The target was a biotin attachment protein from Burkholderiales.

Target sequence: MKSICAIVSGRVIQCLRLEGDQVQPGDEVLKIESMKMEIPVETEISGCIAKWLVKEGDDVQEGQVVAELS

Starting antibody Fv, numbered sequentially along its heavy (H:) and light (L:) chains, with target residues left unprefixed: VH: QVQLQQSGPDVVRPGVSVKISCKGSGYDFSRSAIHWVKQSHAKSLEWIGVINVFLDLIKYNQKFKGKAAITVDKSSSTAYLELARLTSEDSAIYYCASADTYHDSEYWGQGTSVTVSS VL: DIVLTQSPATLSVTPGDSVSLSCRASQTVYDLLHWYQQKSHESPRLLIKYATTLESGIPSRFSGSGSGTDFTLSINSVETEDFGMYFCQQFGSSPRTFGAGTKLELK

Co-folded model of the target and the binder:
């Protein structure tokens, strides 16, 4: 299974892509607030966003899977 | 005990630069973000910018681009704020503040007074 | 930039009074707002995180409420050590901004 993980612990402030969107390495897909800093999460792999596992306002842990790709 | 120790006060002439240090101890500095804040008077707090030490990511308030430069020396657990081409408007107290993802808390340095005298 | 408007500018009270301090944002900052206390000649001290969460070591007489654009810091039974400046800071949008503060002083 291909997936995208949070790079820091924090709060999801914005999902930048919709389910069904095609993404490529380097695309920003999620913004996390951590340490009063807006931190973008980029995908490292190509794929289609199949499922978001988190939503805006959720707390996430570093390394937590936030999206599944197809 | 977490501590942020800032460098001592500076009195400088207009047009020169100053470099303020902020040394962290008692916590994992390498996993933190260091914010810098300017206070010109009791009611005037301005956010200058932040450096995430772990991600090597720096963000500036647009107002301070070209005035402020934020750097870090990881080996000494020290962050720096350099202020360039000083004018009297730069006279203020400058604070560093450290945020850590695991403590969900903040620690503030004691402040560094910068006075630009003509 | 998001403007944070704090009111009142000054609040004169007697120890034992209960007070509320207001912070209003020019646009939503969700719950991405902290409250700070600053006493004369001291660094700011974090009181309330994410609008409502009491910082460790802060007395339980302090509390925060609100979200979006309207936020309140409440002090239940003010003590003499509570006098000083209170600031809100938002980090929901860049740049991070502070309110101009409310001064809590002895009546």
């Amino acid at each position: 299974m291909k997936s995208i993980c949070a790079i820091v612990s924090g709060r999801v402030i914005q999902c930048l892509r919709l389910e069904g969107d095609q993404v490529q390495p380097g695309d920003e897909v999620l913004k996390i607030e951590s340490m009063k800093m807006e931190i973008p999460v980029e995908t490292e792999i190509s794929g289609c966003i199949a499922k978001w596992l988190v939503k805006e306002g959720d707390d996430v842990q570093e390394g937590q899977v936030v999206a599944e790709l197809s | 005990q977490v501590q942020l120790q800032q460098s001592g006060p500076d009195v400088v002439r207009p047009g020169v630069s100053v470099k303020i240090s902020c040394k962290g101890s008692g916590y994992d500095f390498s996993r933190s973000a260091i914010h810098w804040v300017k206070q010109s008077h009791a009611k005037s707090l301005e956010w200058i910018g932040v450096i995430n030490v772990f991600l090597d990511l720096i963000k500036y308030n647009q107002k301070f681009k070209g005035k402020a430069a934020i750097t870090v020396d990881k080996s000494s657990s020290t962050a720096y704020l350099e202020l360039a081409r000083l004018t009297s408007e730069d006279s203020a107290i400058y604070y560093c503040a450290s945020a850590d993802t695991y403590h969900d808390s903040e620690y503030w340095g004691q402040g560094t007074s910068v006075t630009v005298s003509s | 930039d998001i403007v944070l408007t704090q009111s009142p500018a000054t609040l004169s009270v007697t120890p034992g009074d209960s007070v509320s301090l207001s912070c209003r944002a020019s646009q939503t900052v969700y719950d991405l707002l902290h409250w700070y206390q600053q006493k004369s000649h001291e660094s700011p001290r974090l009181l309330i995180k994410y609008a409502t969460t009491l910082e460790s070591g802060i007395p339980s007489r302090f509390s925060g409420s609100g979200s979006g654009t309207d936020f309140t810091l409440s002090i239940n039974s003010v003590e003499t050590e509570d006098f000083g400046m209170y600031f809100c800071q938002q980090f929901g949008s860049s740049p991070r901004t502070f309110g101009a503060g409310t001064k809590l002083e002895l009546k």

All structures were modelled, and every gain, loss or preservation of binding was computed rather than measured.

The first round combined H:T101E, H:D104Q and H:S105D in CDR-H3, and computed binding went up. H:T101 had rested against M35 alone, whereas the longer glutamate also reached V8 and S9 and hydrogen-bonded to the S9 backbone. H:Q104 formed hydrogen bonds to S34 and the M35 backbone where the aspartate had made no steady contact. Position H:105 engaged the target in neither form. The credit could not be divided, and all three replacements entered the template, the best design so far, on which each new round was built.

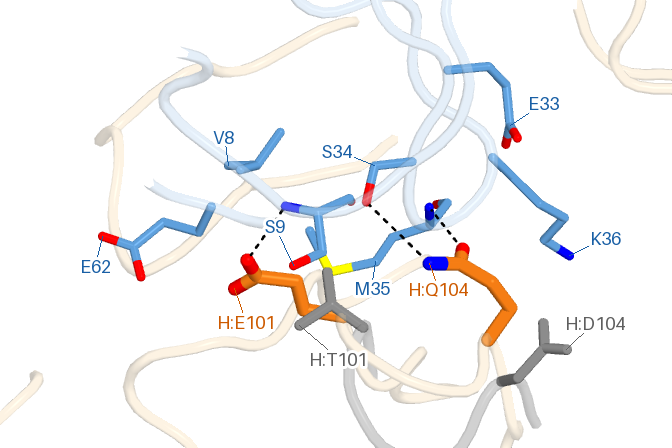
H:T101E and H:D104Q near V8, S9, S34 and M35, with old side chains in gray, new ones in orange and target residues in blue. Each close-up shows one of several predicted models, with close polar atoms joined by dashes; the text follows the consensus of the predictions, so the two can differ.

H:Q104S ranked worse than the template. Serine kept neither the hydrogen bond to S34 nor that to the M35 backbone, suggesting that this site needed glutamine's combination of reach and a neutral amide.

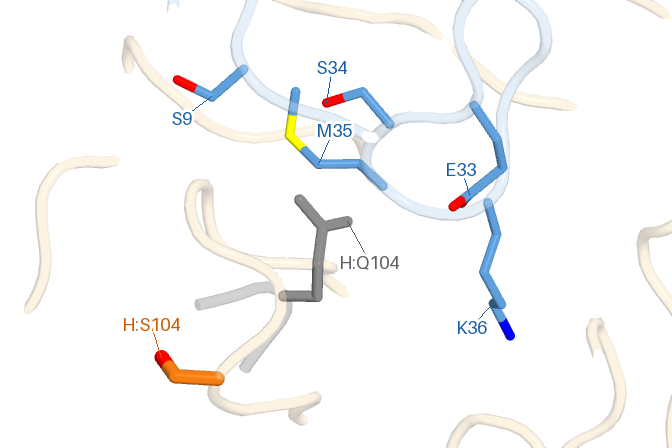
H:Q104S beside S34, M35 and K36.

With H:H35A, H:L55I and H:Y102Q together, predicted affinity was lower. In CDR-H1, alanine gave up the histidine's hydrogen bond to the M35 backbone and its packing against K36. H:I55 in CDR-H2 held on to I39 but exchanged I7 for V8, and H:Q102 lost the tyrosine's contact with S9. Any of these could have contributed.

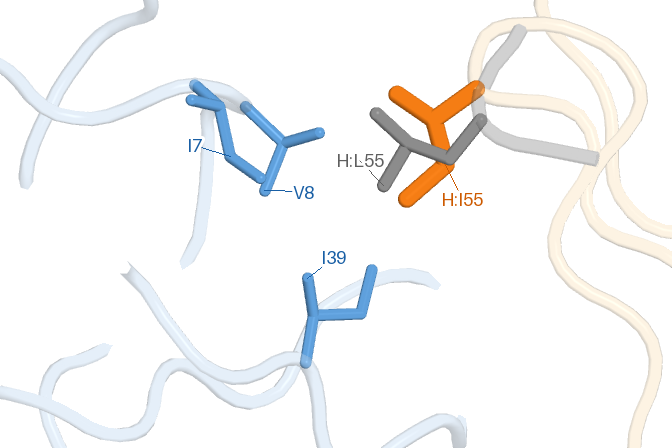
H:L55I among I7, V8 and I39.

The CDR-H2 replacement H:N52H was predicted to destabilize the complex. Asparagine had packed against M37, and histidine touched M35 as well, so the loss was not one of direct contact. The ring may have been too bulky here, and H:E101 now lay near the similarly charged E62.

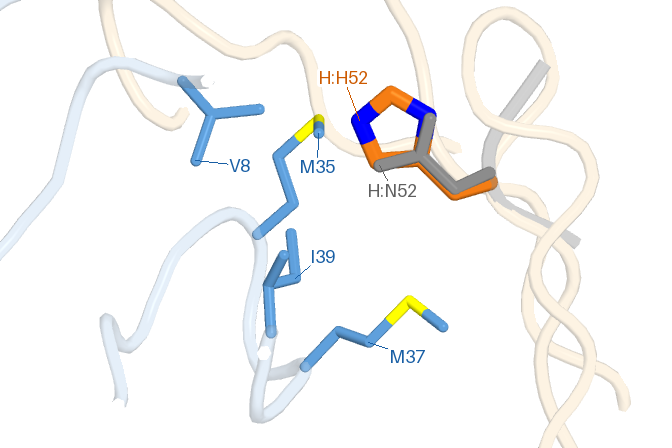
H:N52H near M35 and M37.

H:A99V, at the base of CDR-H3, gave what was expected to be a stronger binder and became part of the template. Both residues packed against M35. With no new partner gained, the likely explanation was that valine's extra methyl groups fitted more snugly against the nonpolar methionine.

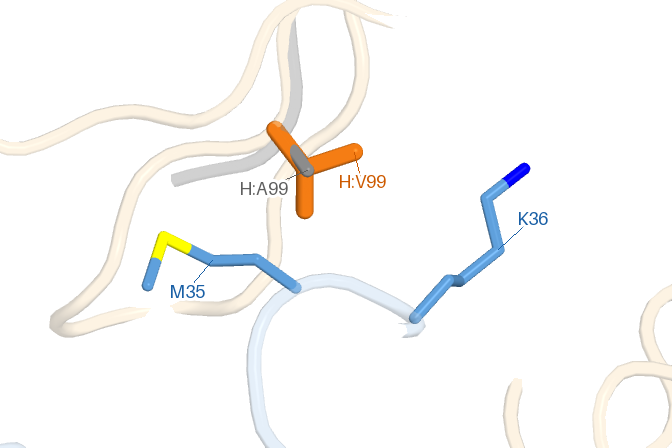
H:A99V next to M35 and K36.

Computed binding went down with H:H35D. The aspartate formed a salt bridge to K36, but at the expense of the histidine's packing on that lysine and its hydrogen bond to the M35 backbone. H:L55 and H:E101 also lost packing along the loop from I7 to S9. An added charge pair apparently could not repay these losses.

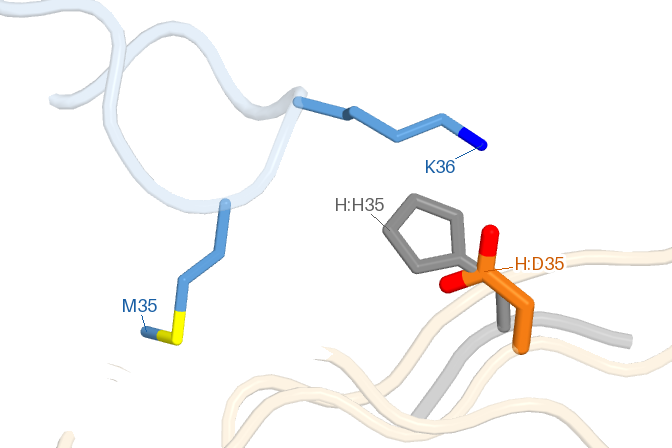
H:H35D beside M35 and K36.

H:E106W, in CDR-H3, ranked far worse. The glutamate's salt bridge to K36 gave way to simple packing by tryptophan, and the hydrogen bond from framework residue L:Y36 to the same lysine disappeared. A lysine enclosed in an interface generally needs polar partners in place of water, which probably explained the size of the loss.

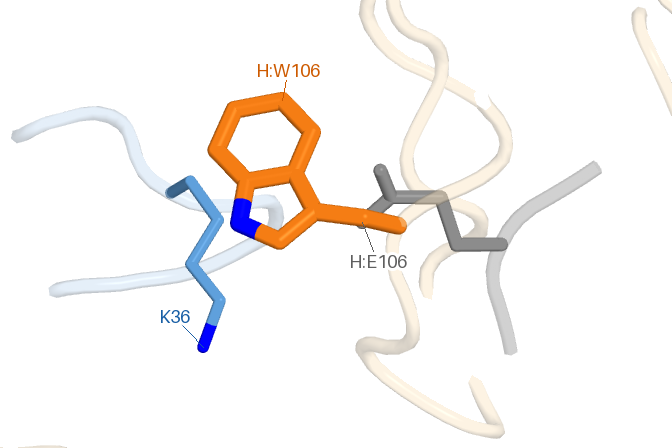
H:E106W next to K36.

Predicted affinity was also much lower after L:D31Y in CDR-L1. The aspartate had formed a salt bridge with R11, whereas tyrosine hydrogen-bonded to the V12 backbone. A neutral bond there seemed a poor substitute for a carboxylate facing the arginine.

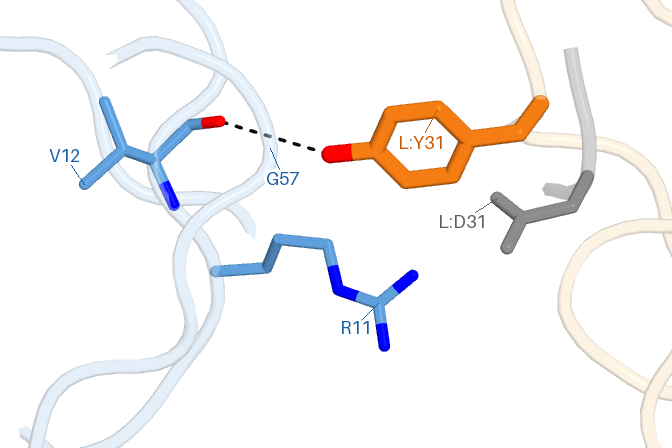
L:D31Y near R11 and V12.

The combination of L:D31T, L:Y50S and L:R96G was expected to be a weaker binder. Threonine reduced the R11 salt bridge to a hydrogen bond. Serine in CDR-L2 lost the tyrosine's packing and hydrogen bond with E33, and glycine in CDR-L3 lost the arginine's bond to the K36 backbone. Each replacement gave something up, so none could be singled out.

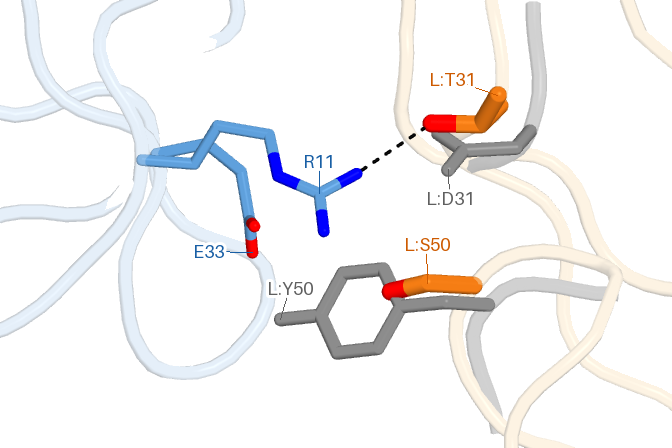
L:Y50S and L:D31T with R11 and E33.

L:Y50W left computed binding about the same, and the template kept its tyrosine. Tryptophan packed less against E33 but preserved the hydrogen bond, while H:Q104 gained packing on M35. The position seemed to accept either aromatic donor.

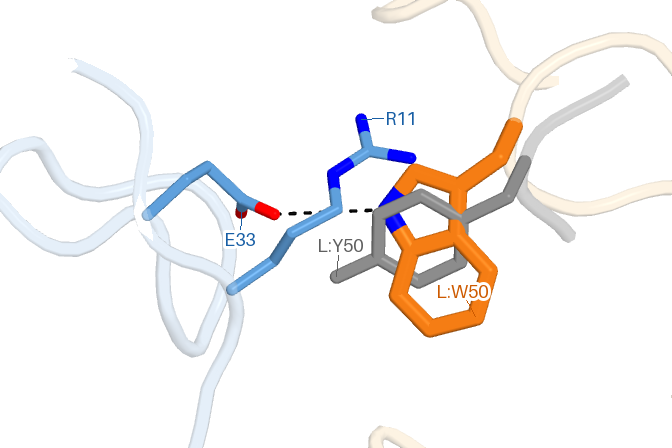
L:Y50W near E33 and R11.

Together, L:L32F and L:R96L were predicted to stabilize the complex, and both were carried forward. In CDR-L1, phenylalanine lay against E33, where leucine had only grazed that residue and R11. L:L96 traded the arginine's bond to the K36 backbone for packing on the lysine, and H:Q104 settled against M35. Better nonpolar fit and the removal of a positive charge near K36 were both plausible causes, but neither replacement was tested alone.

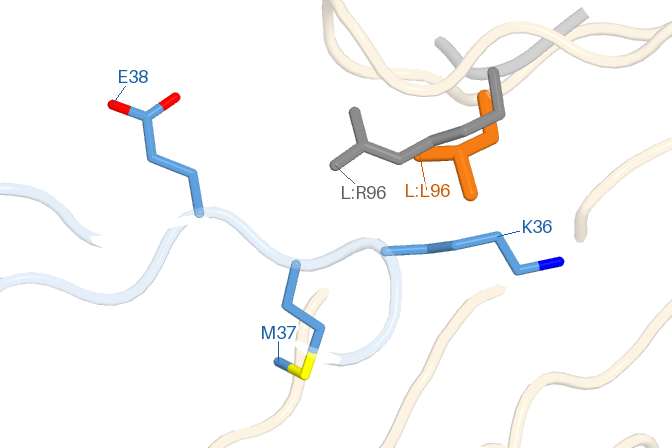
L:R96L beside K36, M37 and E38.

The pair H:A33L and H:L55A ranked far worse. In the template, H:A33 of CDR-H1 sat against M35, and H:L55 spanned I7 and I39. The variant could not be placed reliably on the target, so its contacts were unknown. Crowding at M35 and loss of hydrophobic cover over the isoleucines remained conjectures.

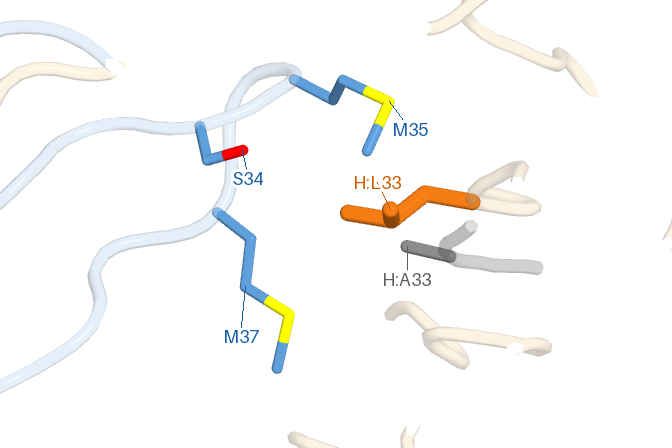
H:A33L near S34, M35 and M37.

Computed binding fell when H:F54Y was paired with L:F91I. The CDR-H2 residue stayed marginal, merely brushing I7 before and both I7 and E62 afterward. In CDR-L3, phenylalanine had packed against E33 and K36, but isoleucine reached only K36, and H:Q104 lost its packing on M35. Loss of the broad ring was the likelier cause, though it was not isolated.

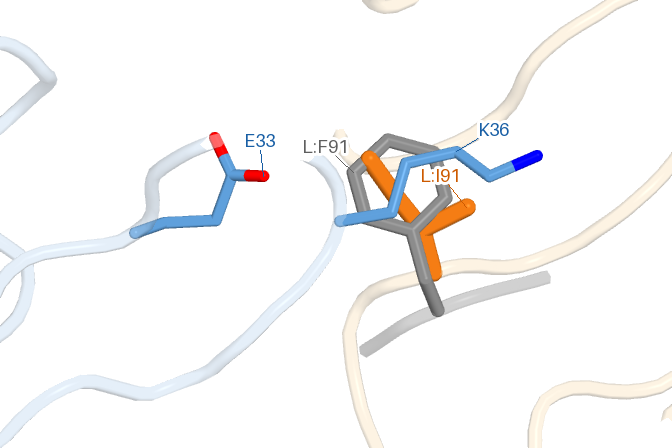
L:F91I beside E33 and K36.

H:D100E, in CDR-H3, made no appreciable difference to predicted affinity and was not adopted. Either acid only skimmed M35. Elsewhere, E62 lost its salt bridge with H:R31 and hydrogen bond with H:Y102, but also its unfavorable proximity to H:E101, so these effects may have cancelled.

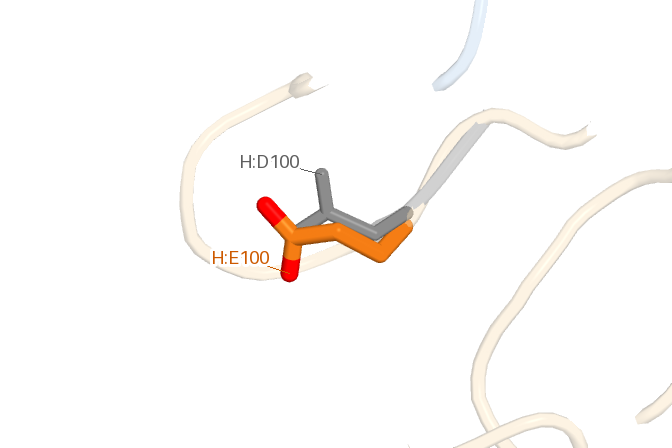
H:D100E, with no target residue close enough to be drawn.

H:V99I with H:Y102K was predicted to destabilize the complex. Isoleucine touched K36 as well as M35. Lysine, despite its complementary charge, found no steady partner in place of the tyrosine's hydrogen bond to E62, and the H:R31 salt bridge was lost too. Because similar losses at E62 had been tolerated with H:D100E, crowding by isoleucine was also a possible cause.

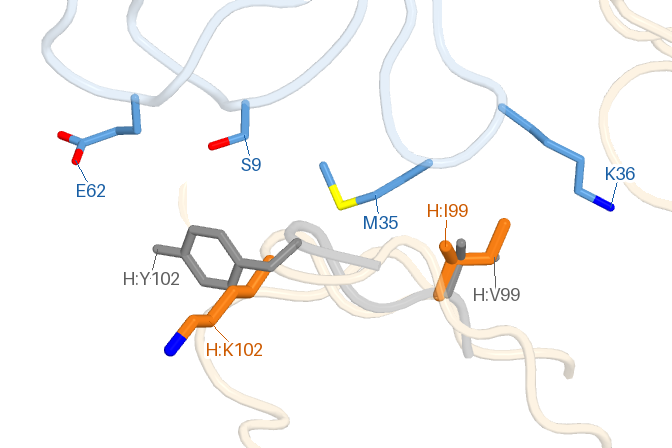
H:V99I and H:Y102K with S9, M35, K36 and E62.

A variant carrying H:N52S, H:F54Y and H:E101L ranked worse. Serine still touched M37, and H:Y54 packed on V8 and hydrogen-bonded to E62, which H:Y102 released. Leucine retained contact with V8 and M35 and removed the like-charge pairing with E62, but lost the glutamate's packing and backbone hydrogen bond at S9. H:L55 also left I7. The losses along this loop may have outweighed the gains.

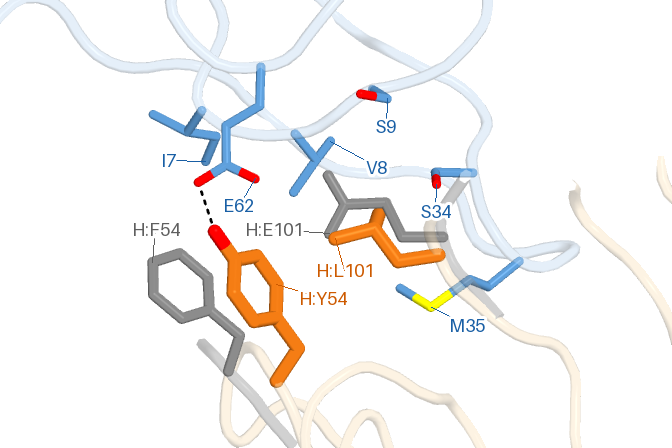
H:E101L and H:F54Y near V8, S9, M35 and E62.

The best design overall carried H:A99V, H:T101E, H:D104Q, H:S105D, L:L32F and L:R96L. It ranked far better than the starting antibody, and its interface was predicted with confidence.

Final sequence: VH: QVQLQQSGPDVVRPGVSVKISCKGSGYDFSRSAIHWVKQSHAKSLEWIGVINVFLDLIKYNQKFKGKAAITVDKSSSTAYLELARLTSEDSAIYYCASVDEYHQDEYWGQGTSVTVSS VL: DIVLTQSPATLSVTPGDSVSLSCRASQTVYDFLHWYQQKSHESPRLLIKYATTLESGIPSRFSGSGSGTDFTLSINSVETEDFGMYFCQQFGSSPLTFGAGTKLELK

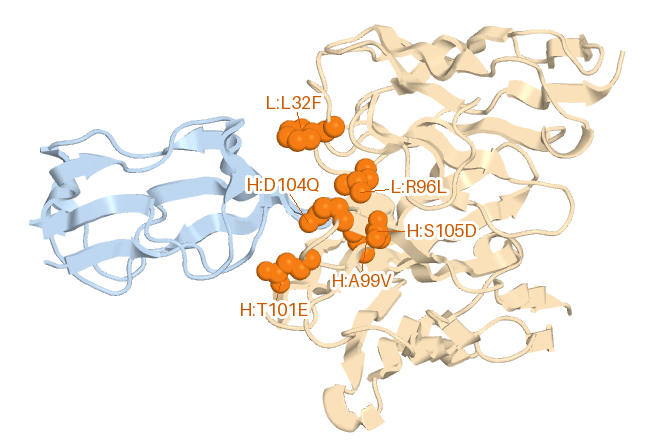
The final complex, with the target in pale blue, the binder in pale orange and side chains that differ from the start as orange spheres.

The predictions favored a binder that enclosed M35 and K36 and paired the target's charges. K36 called for an acid at H:106, with hydrogen bonds from L:Y36 and L:Q89 and packing from L:F91 and L:L96. M35 suited valine at H:99 and alanine at H:33, with its backbone held by histidine at H:35 and glutamine at H:104, which also reached S34. R11 favored aspartate at L:31. E33 was served by an aromatic donor at L:50 and, on evidence from combined replacements, by phenylalanines at L:32 and L:91. Around this core, H:V50, H:N52 and H:L57 covered M37, H:L55 covered I7 and I39, and H:E101 bonded to the S9 backbone.

The predictions argued most strongly against putting aromatics in place of the acids facing K36 and R11, and against enlarging H:33 while trimming H:55. They also disfavored shortening H:104, adding a ring at H:52, and trading the histidine at H:35 for a further salt bridge.